# Substitutions in a minibinder against a bacterial nucleotidyltransferase domain protein

The target is a bacterial polymerase beta nucleotidyltransferase domain-containing protein, possibly represented here by a single domain.

Target sequence: MPEIDAGKADRLTRLAFLCQSYDVQILYAFGSRGREAWEWVQGKRESLSRGPSDLDLGVKPHPEADFPVRRKVELALALEDLFGVSRVDLVFLPEVDPFLAANIIRGERLYAGNGHAADEYDLYILRRAGDCAHLERERLALILESDP

Its site combines a helical face carrying V69, V73, A76 and L77, a strand from R87 to V91, the stretch from E95 to L100, and a helical region from D131 to L140. Charged side chains lie among the hydrophobic ones.

The binder has 74 residues and meets this site with two helices.

Starting design: GEEERKERDLKMMKEAVRLFNLNKKNFDDYTEMLKRWGPPSGKLAEALIKAIGAAADNMIELAKLYEELRKKYQ

Backbone model:
């Protein structure tokens, strides 16, 4: 499929424009369709499949960005239009628990305004989750010790 | 025009419900985490309380947005 590779530059340009327009510093795809979305962006897939499954997307916004829920809804609709899907579950990483955030960044990075900054953010998220996971292991150890 | 704006608003209403339900699921998950971990210490408690607050704020504002759009077409 020669058109798949030829379409990559256009898809990357459209994605970058959308992300820049909405003050998105990093866009992740995660969950069951994350790899599919990545393939589409890279020109390795002609289209996303038309199934009932949601496309799970995670956003790291610019720190100064303002995202009232109207803007979140508008972004979700714009992403549905971009990817040609009817259902997007849009998550903002600063708003979720440390373990969900860690799961999101382990998916696919579809866009980053600055790759180095995105790598630093990924490390921050993993460290935060690791610190919290230690506390959970400590709690479980106490529970198991008290169980006769 | 007006018909295109109505179609867009109806799409926004549908998406607002979807985002509301996503935030509700997260809120419920975070509440369960607090129950499982008991009185959590420091960083974990702070992170979960913040996430709960964000989910709740989103739900409130999404409900307001939905009602605003619904009233336009009553």
């Amino acid at each position: 499929m020669p058109e798949i590779d030829a379409g990559k530059a256009d898809r990357l340009t459209r994605l970058a424009f959308l992300c820049q327009s909405y003050d998105v510093q990093i866009l992740y795809a995660f969950g069951s369709r994350g790899r599919e979305a990545w393939e589409w962006v890279q020109g390795k897939r002609e289209s996303l499949s038309r199934g009932p499954s949601d496309l799970d997307l995670g956003v790291k916004p610019h720190p100064e960005a303002d995202f009232p829920v109207r803007r979140k809804v508008e972004l979700a609709l714009a992403l549905e239009d971009l990817f040609g899907v009817s259902r997007v579950d849009l998550v903002f990483l600063p708003e979720v628990d440390p373990f969900l955030a860690a799961n999101i960044i382990r998916g696919e990075r579809l866009y980053a305004g600055n790759g180095h900054a995105a790598d630093e953010y990924d490390l921050y998220i993993l460290r935060r989750a690791g610190d919290c996971a230690h506390l959970e292991r400590e709690r479980l150890a106490l529970i198991l010790e008290s169980d006769p | 025009g007006e018909e295109e704006r109505k179609e867009r608003d109806l799409k926004m209403m549908k998406e607002a419900v979807r985002l509301f339900n996503l935030n509700k699921k997260n809120f419920d998950d975070y509440t369960e985490m607090l129950k499982r971990w008991g009185p959590p210490s420091g960083k974990l408690a702070e992170a979960l309380i913040k996430a709960i607050g964000a989910a709740a704020d989103n739900m409130i504002e999404l409900a307001k947005l939905y009602e605003e759009l619904r009233k336009k077409y009553q």

All structures here are computed, and every change in binding is predicted rather than measured. Each step makes one substitution in the best design so far and is compared with that design.

## Step 1: Y30S

The thing to know about Y30S is that it strengthens the predicted interaction. On binder helix 1, Y30 rests against target D97 and hydrogen-bonds to its backbone, whereas serine only grazes it. Binder L22 gains contact with target L90, and binder A51 with target D97, suggesting that removing the bulky ring lets the helices settle better. Y30S is carried forward.

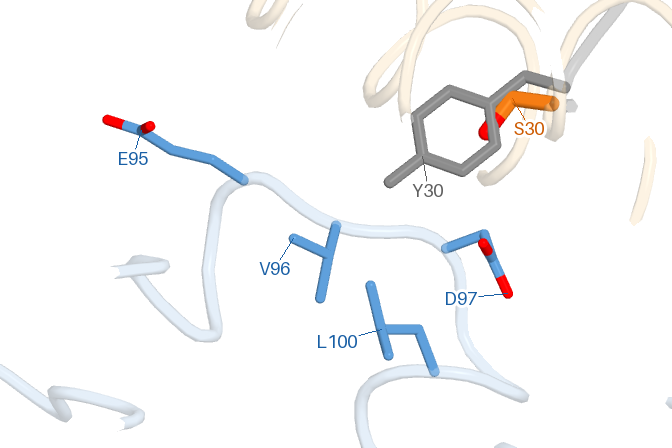
Y30S near target E95, V96, D97 and L100, with the old side chain gray, the new one orange and target residues blue. These views use one predicted model apiece and draw its polar contacts as dashes; only those that persist from model to model count as bonds in the text.

## Step 2: R18Q

The R18Q variant is expected to keep about the same affinity. On helix 1, glutamine still touches target R87 but loses arginine's salt bridge to target E80 and hydrogen bond to the target's S86 backbone. It also removes a positive charge beside R87, which may offset those losses. R18 stays.

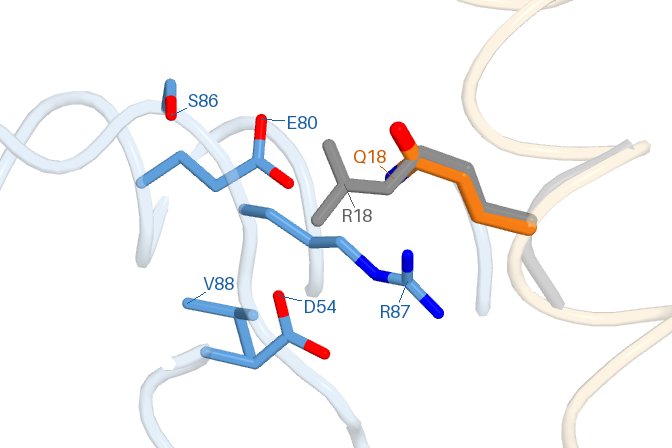
R18Q with target E80, S86, R87 and V88.

## Step 3: E15M

The modelled interaction between the target and the E15M variant benefits. On helix 1, glutamate lies against target V73, A76 and L77, with its charge close to target E80. Methionine keeps the hydrophobic contacts and also packs against E80. A flexible, nonpolar side chain probably suits this patch and relieves the repulsion. E15M is carried forward alongside Y30S.

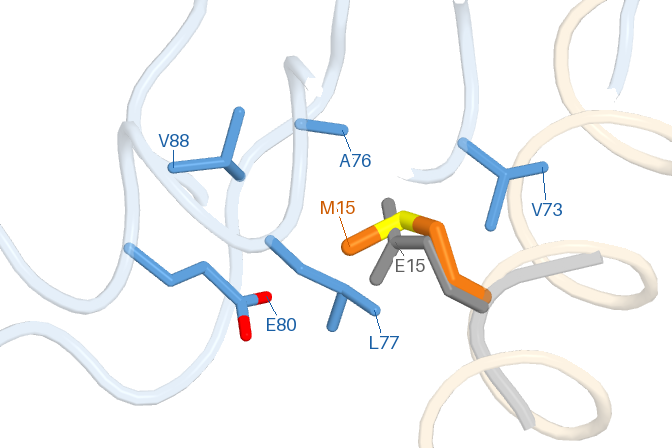
E15M with target V73, A76, L77 and E80.

## Step 4: E61V

The E61V variant is one to drop, as it is predicted to bind worse. Both side chains touch target V69 from helix 2, but binder L65 loses its own contact with V69. Valine branches close to the backbone and is less comfortable in a helix, so it may disturb the local packing.

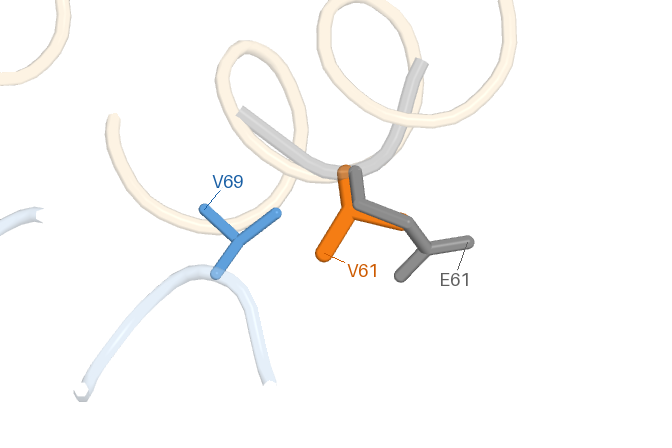
E61V beside target V69.

## Step 5: I60T

If the binder is given I60T, it is predicted to bind much as before. Neither isoleucine nor the more polar threonine keeps a lasting contact with the target from this helix 2 position, which probably explains the indifference. I60 stays.

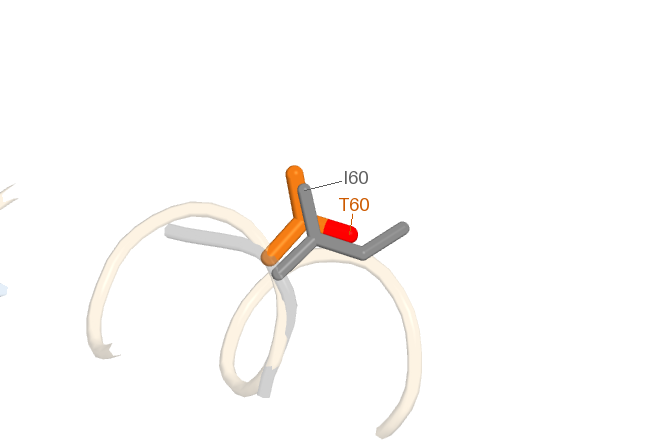
I60T, with no target residue near enough to draw.

## Step 6: D57K

D57K leaves the computed interaction essentially alone. The charge reverses on helix 2, but neither side chain steadily engages the target. Elsewhere, binder R18 gains a hydrogen bond to the backbone of target V88, without evident benefit. D57 stays.

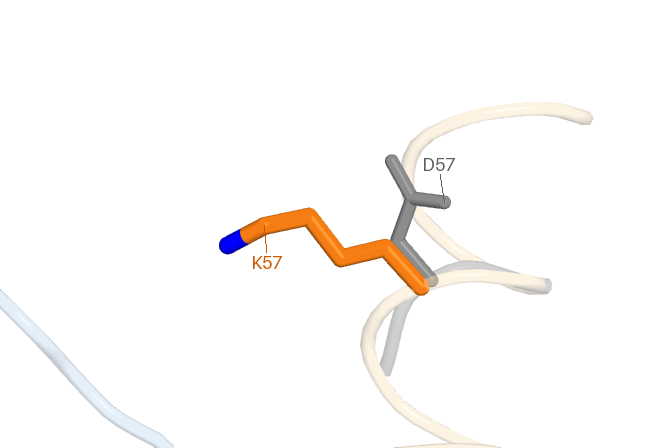
D57K, with no target residue within drawing distance.

## Step 7: E61Y

The E61Y variant is predicted to roughly match the affinity of the best design so far. Tyrosine lies against target V69, as glutamate does. The negative charge thus seems dispensable, and valine's setback more plausibly reflects its short, branched shape. E61 stays.

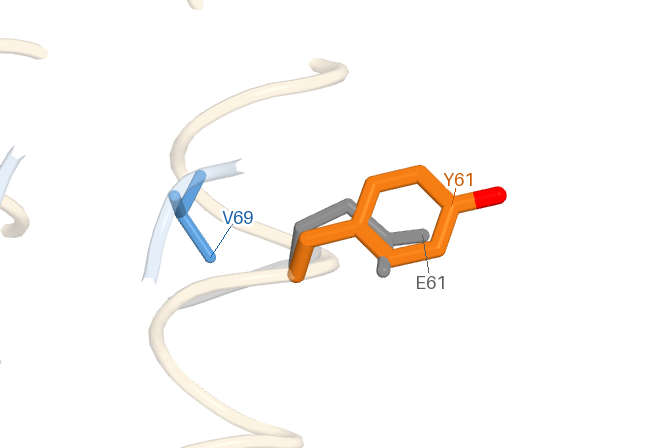
E61Y beside target V69.

## Step 8: W37Y

The modelled interaction with the W37Y variant is largely unaffected. On helix 1, tyrosine preserves the backbone hydrogen bond to target R139, but the smaller ring loses tryptophan's contact with target L140. Binder R18 adds a hydrogen bond to the target's V88 backbone. W37 stays.

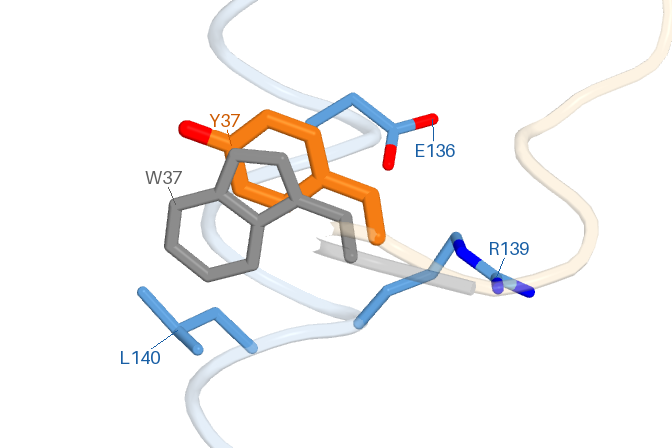
W37Y with target E136, R139 and L140.

## Step 9: W37F

The W37F variant brings no clear gain or loss in predicted binding. Phenylalanine gives up both the hydrogen bond to target R139 and the contact with target L140, and only brushes target E136. Those tryptophan contacts apparently contribute little. The substitution is set aside.

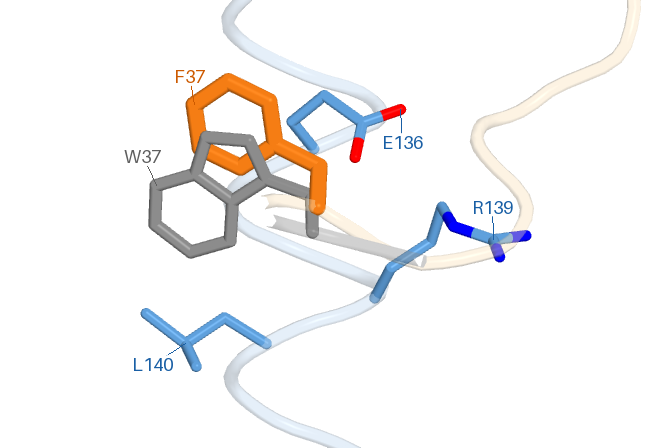
W37F with target E136, R139 and L140.

## Step 10: W37R

Given W37R, the binder is expected to bind about as well. Arginine retains the backbone hydrogen bond to target R139 and touches target I143 instead of L140, while binder S41 gains contact with target L135. This position seems to accept charge as well as aromatic rings. W37 stays.

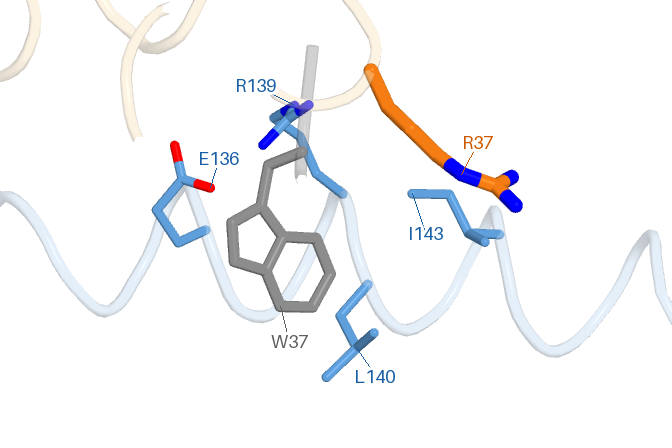
W37R with target E136, R139, L140 and I143.

## Step 11: S41A

The thing to know about S41A is that it hardly alters the predicted interaction. In the binder's loop, serine only skims target L135, E136 and R139, and alanine makes no persistent contact. The hydroxyl probably has little to offer here. S41 stays.

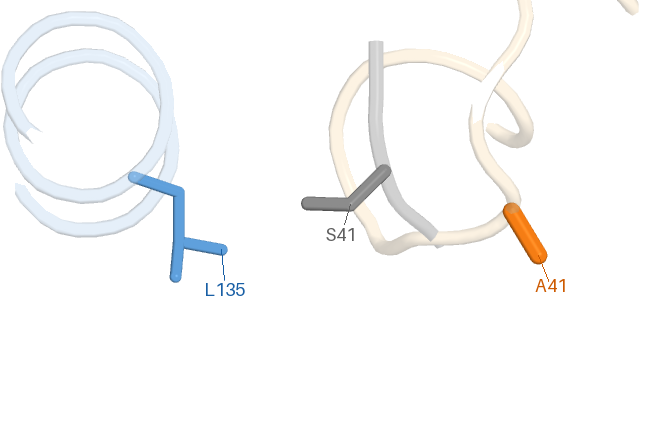
S41A near target L135.

## Step 12: K43D

The K43D variant keeps roughly the same computed affinity. On helix 2, lysine forms a salt bridge with target D131, while the shorter, acidic aspartate holds no contact. The bridge may be worth little, as is common when water competes for the charges. K43 stays.

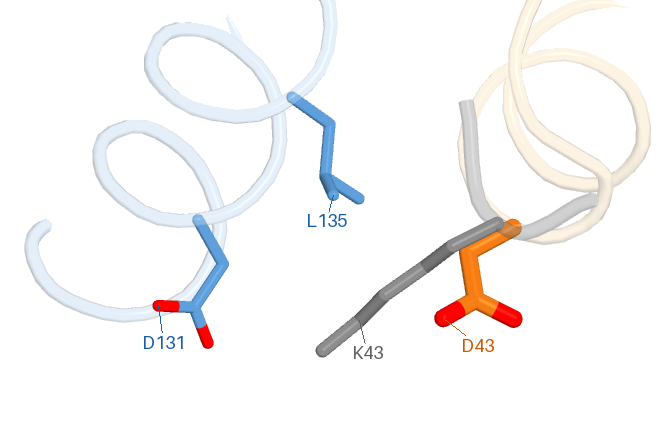
K43D with target D131 and L135.

## Step 13: N26H

The predicted interaction between the target and the N26H variant is little changed. On helix 1, histidine packs against target V91 and L100, which asparagine scarcely reaches. However, binder L22 loses target L90 and V91, so one set of contacts may simply replace another. N26 stays.

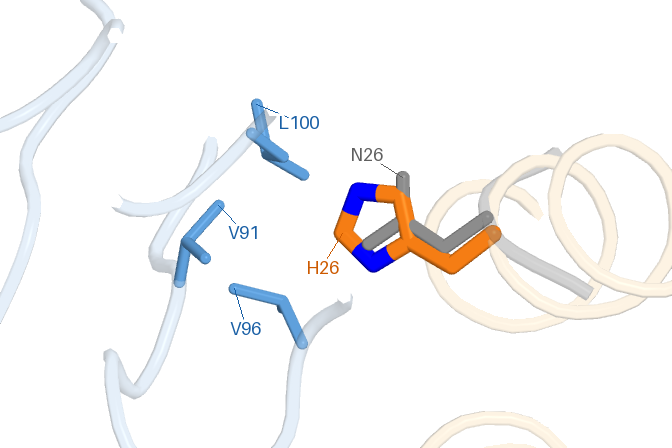
N26H with target V91, V96 and L100.

## Step 14: K43E

The K43E variant comes out about even in modelled binding. The salt bridge to target D131 becomes a pair of nearby negative charges, while binder W37 gains target F99 and binder S41 gains target L135. Together with K43D, this suggests that the interface does not depend on the bridge. K43 stays.

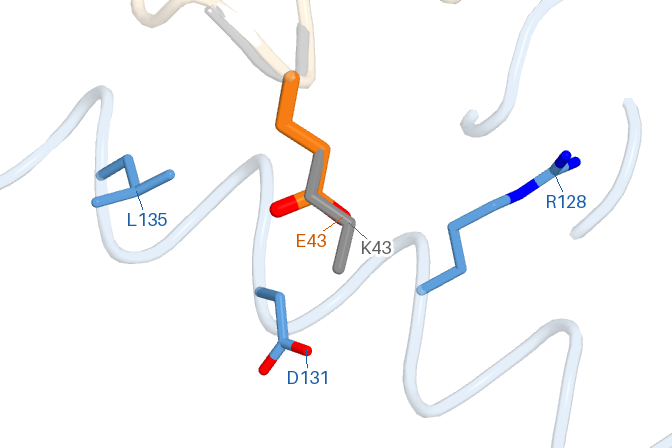
K43E with target R128, D131 and L135.

## Step 15: A54H

With A54H, the binder is predicted to hold the target about as well. Alanine and histidine both rest against target E95 from helix 2. There appears to be room for the ring, but it finds no new partner. A54 stays.

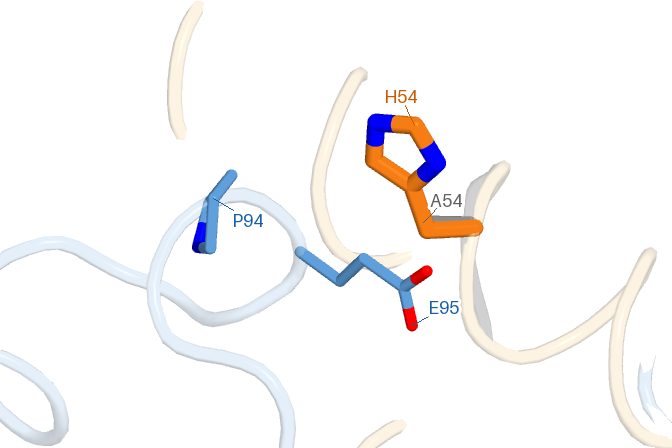
A54H with target P94 and E95.

## Step 16: M33N

M33N leaves the computed interaction about where it is. On helix 1, methionine lies against target D97 and F99; asparagine keeps F99 and hydrogen-bonds to D97. Binder S30 also gains a hydrogen bond to D97, and binder L48 and W37 reach target D97 and F99, respectively. The cost of taking polar groups out of water may cancel these gains. M33 stays.

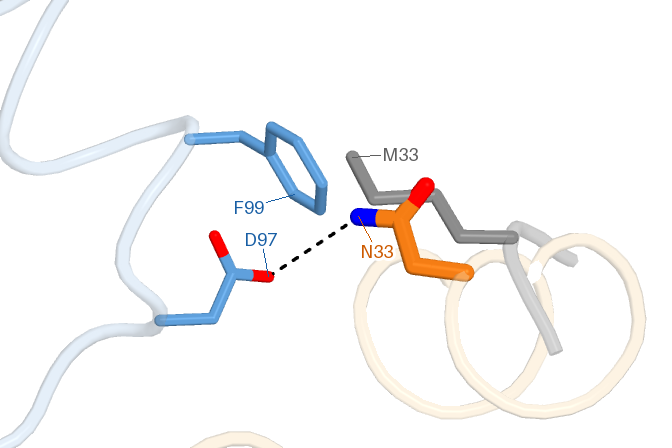
M33N with target D97 and F99.

## Step 17: A47M

The A47M variant is expected to retain similar affinity. On helix 2, methionine keeps alanine's contact with target P98 and extends to target R128. The contacts do not explain why the added reach brings no advantage. A47 stays.

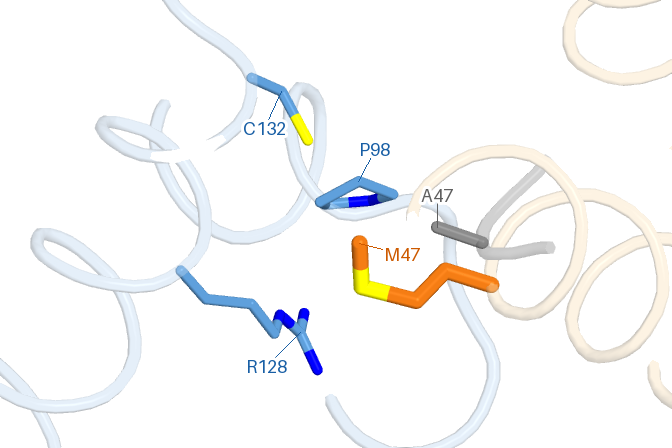
A47M with target P98, R128 and C132.

## Step 18: K11L

The modelled interaction with the K11L variant is essentially unaffected. Both side chains lean on target L77 from helix 1, so lysine's hydrocarbon stem probably already supplies what leucine offers. K11 stays.

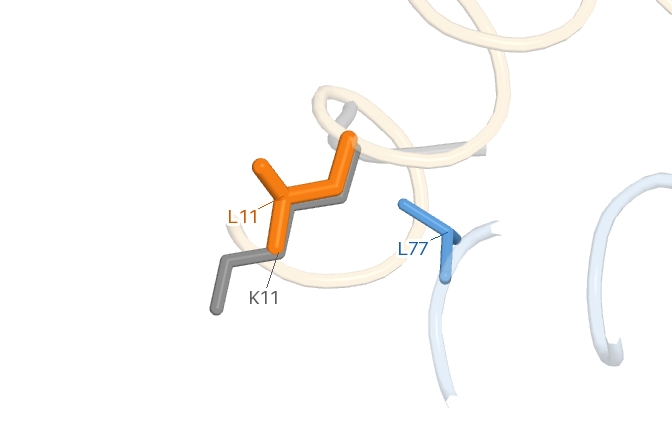
K11L beside target L77.

## Step 19: E68Q

The E68Q variant is about level in predicted binding. On helix 2, neutral glutamine loses the salt bridge to target R70 and makes only glancing contact, while binder W37 gains target F99. This charge pair also appears dispensable. E68 stays.

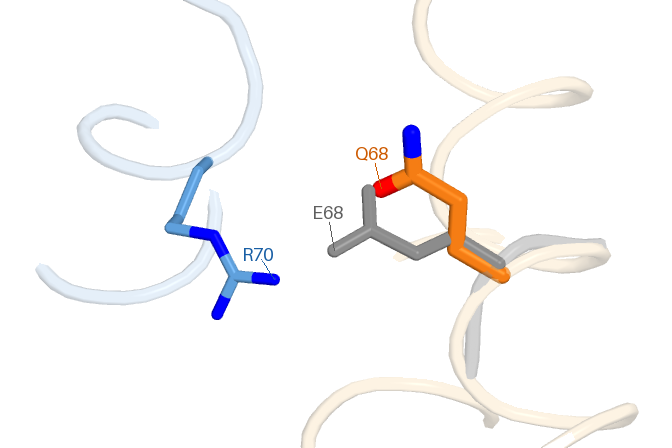
E68Q beside target R70.

## The resulting design

The best design overall carries Y30S and E15M, and is predicted to bind far better than the start, with a confidently modelled interface.

Final sequence: GEEERKERDLKMMKMAVRLFNLNKKNFDDSTEMLKRWGPPSGKLAEALIKAIGAAADNMIELAKLYEELRKKYQ

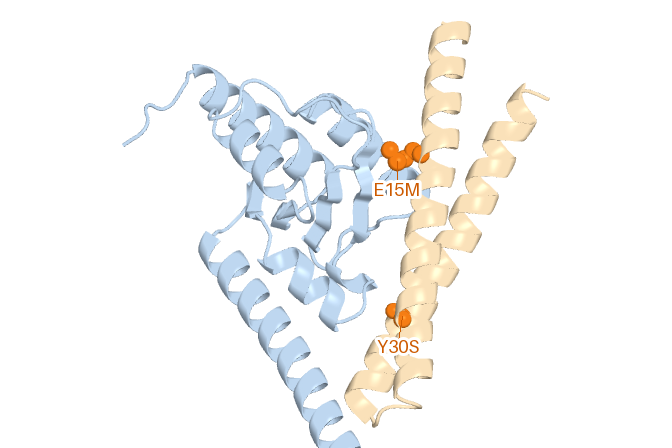
The whole complex, with the target pale blue, the binder pale orange and the Y30S and E15M side chains as orange spheres.

## What this target wants from a binder

The predictions favor nonpolar packing along the target helix from V69 to L77, supplied by binder M12, M15, L19, L62 and L65. Position 15 offers the direct evidence: methionine is preferred to glutamate on this hydrophobic patch beside target E80. At binder position 30, near target D97, small serine is favored over tyrosine, even at the cost of a hydrogen bond.

In the model, binder L22 covers the target strand, binder M33, L44, A47 and A51 surround target V96 to F99, and binder N58 hydrogen-bonds to target K72 and E95. Of these binder positions, only 33 and 47 are varied, and each tolerates its substitution, so the needs of the others remain inferred from contacts.

The predictions argue against an acid at binder position 15, a bulky ring at 30 and valine at 61. They are largely indifferent to the substitutions tried at binder position 37 and to losing the salt bridge from binder R18, K43 or E68. They favor matching side-chain size and polarity to the target surface over simply adding contacts.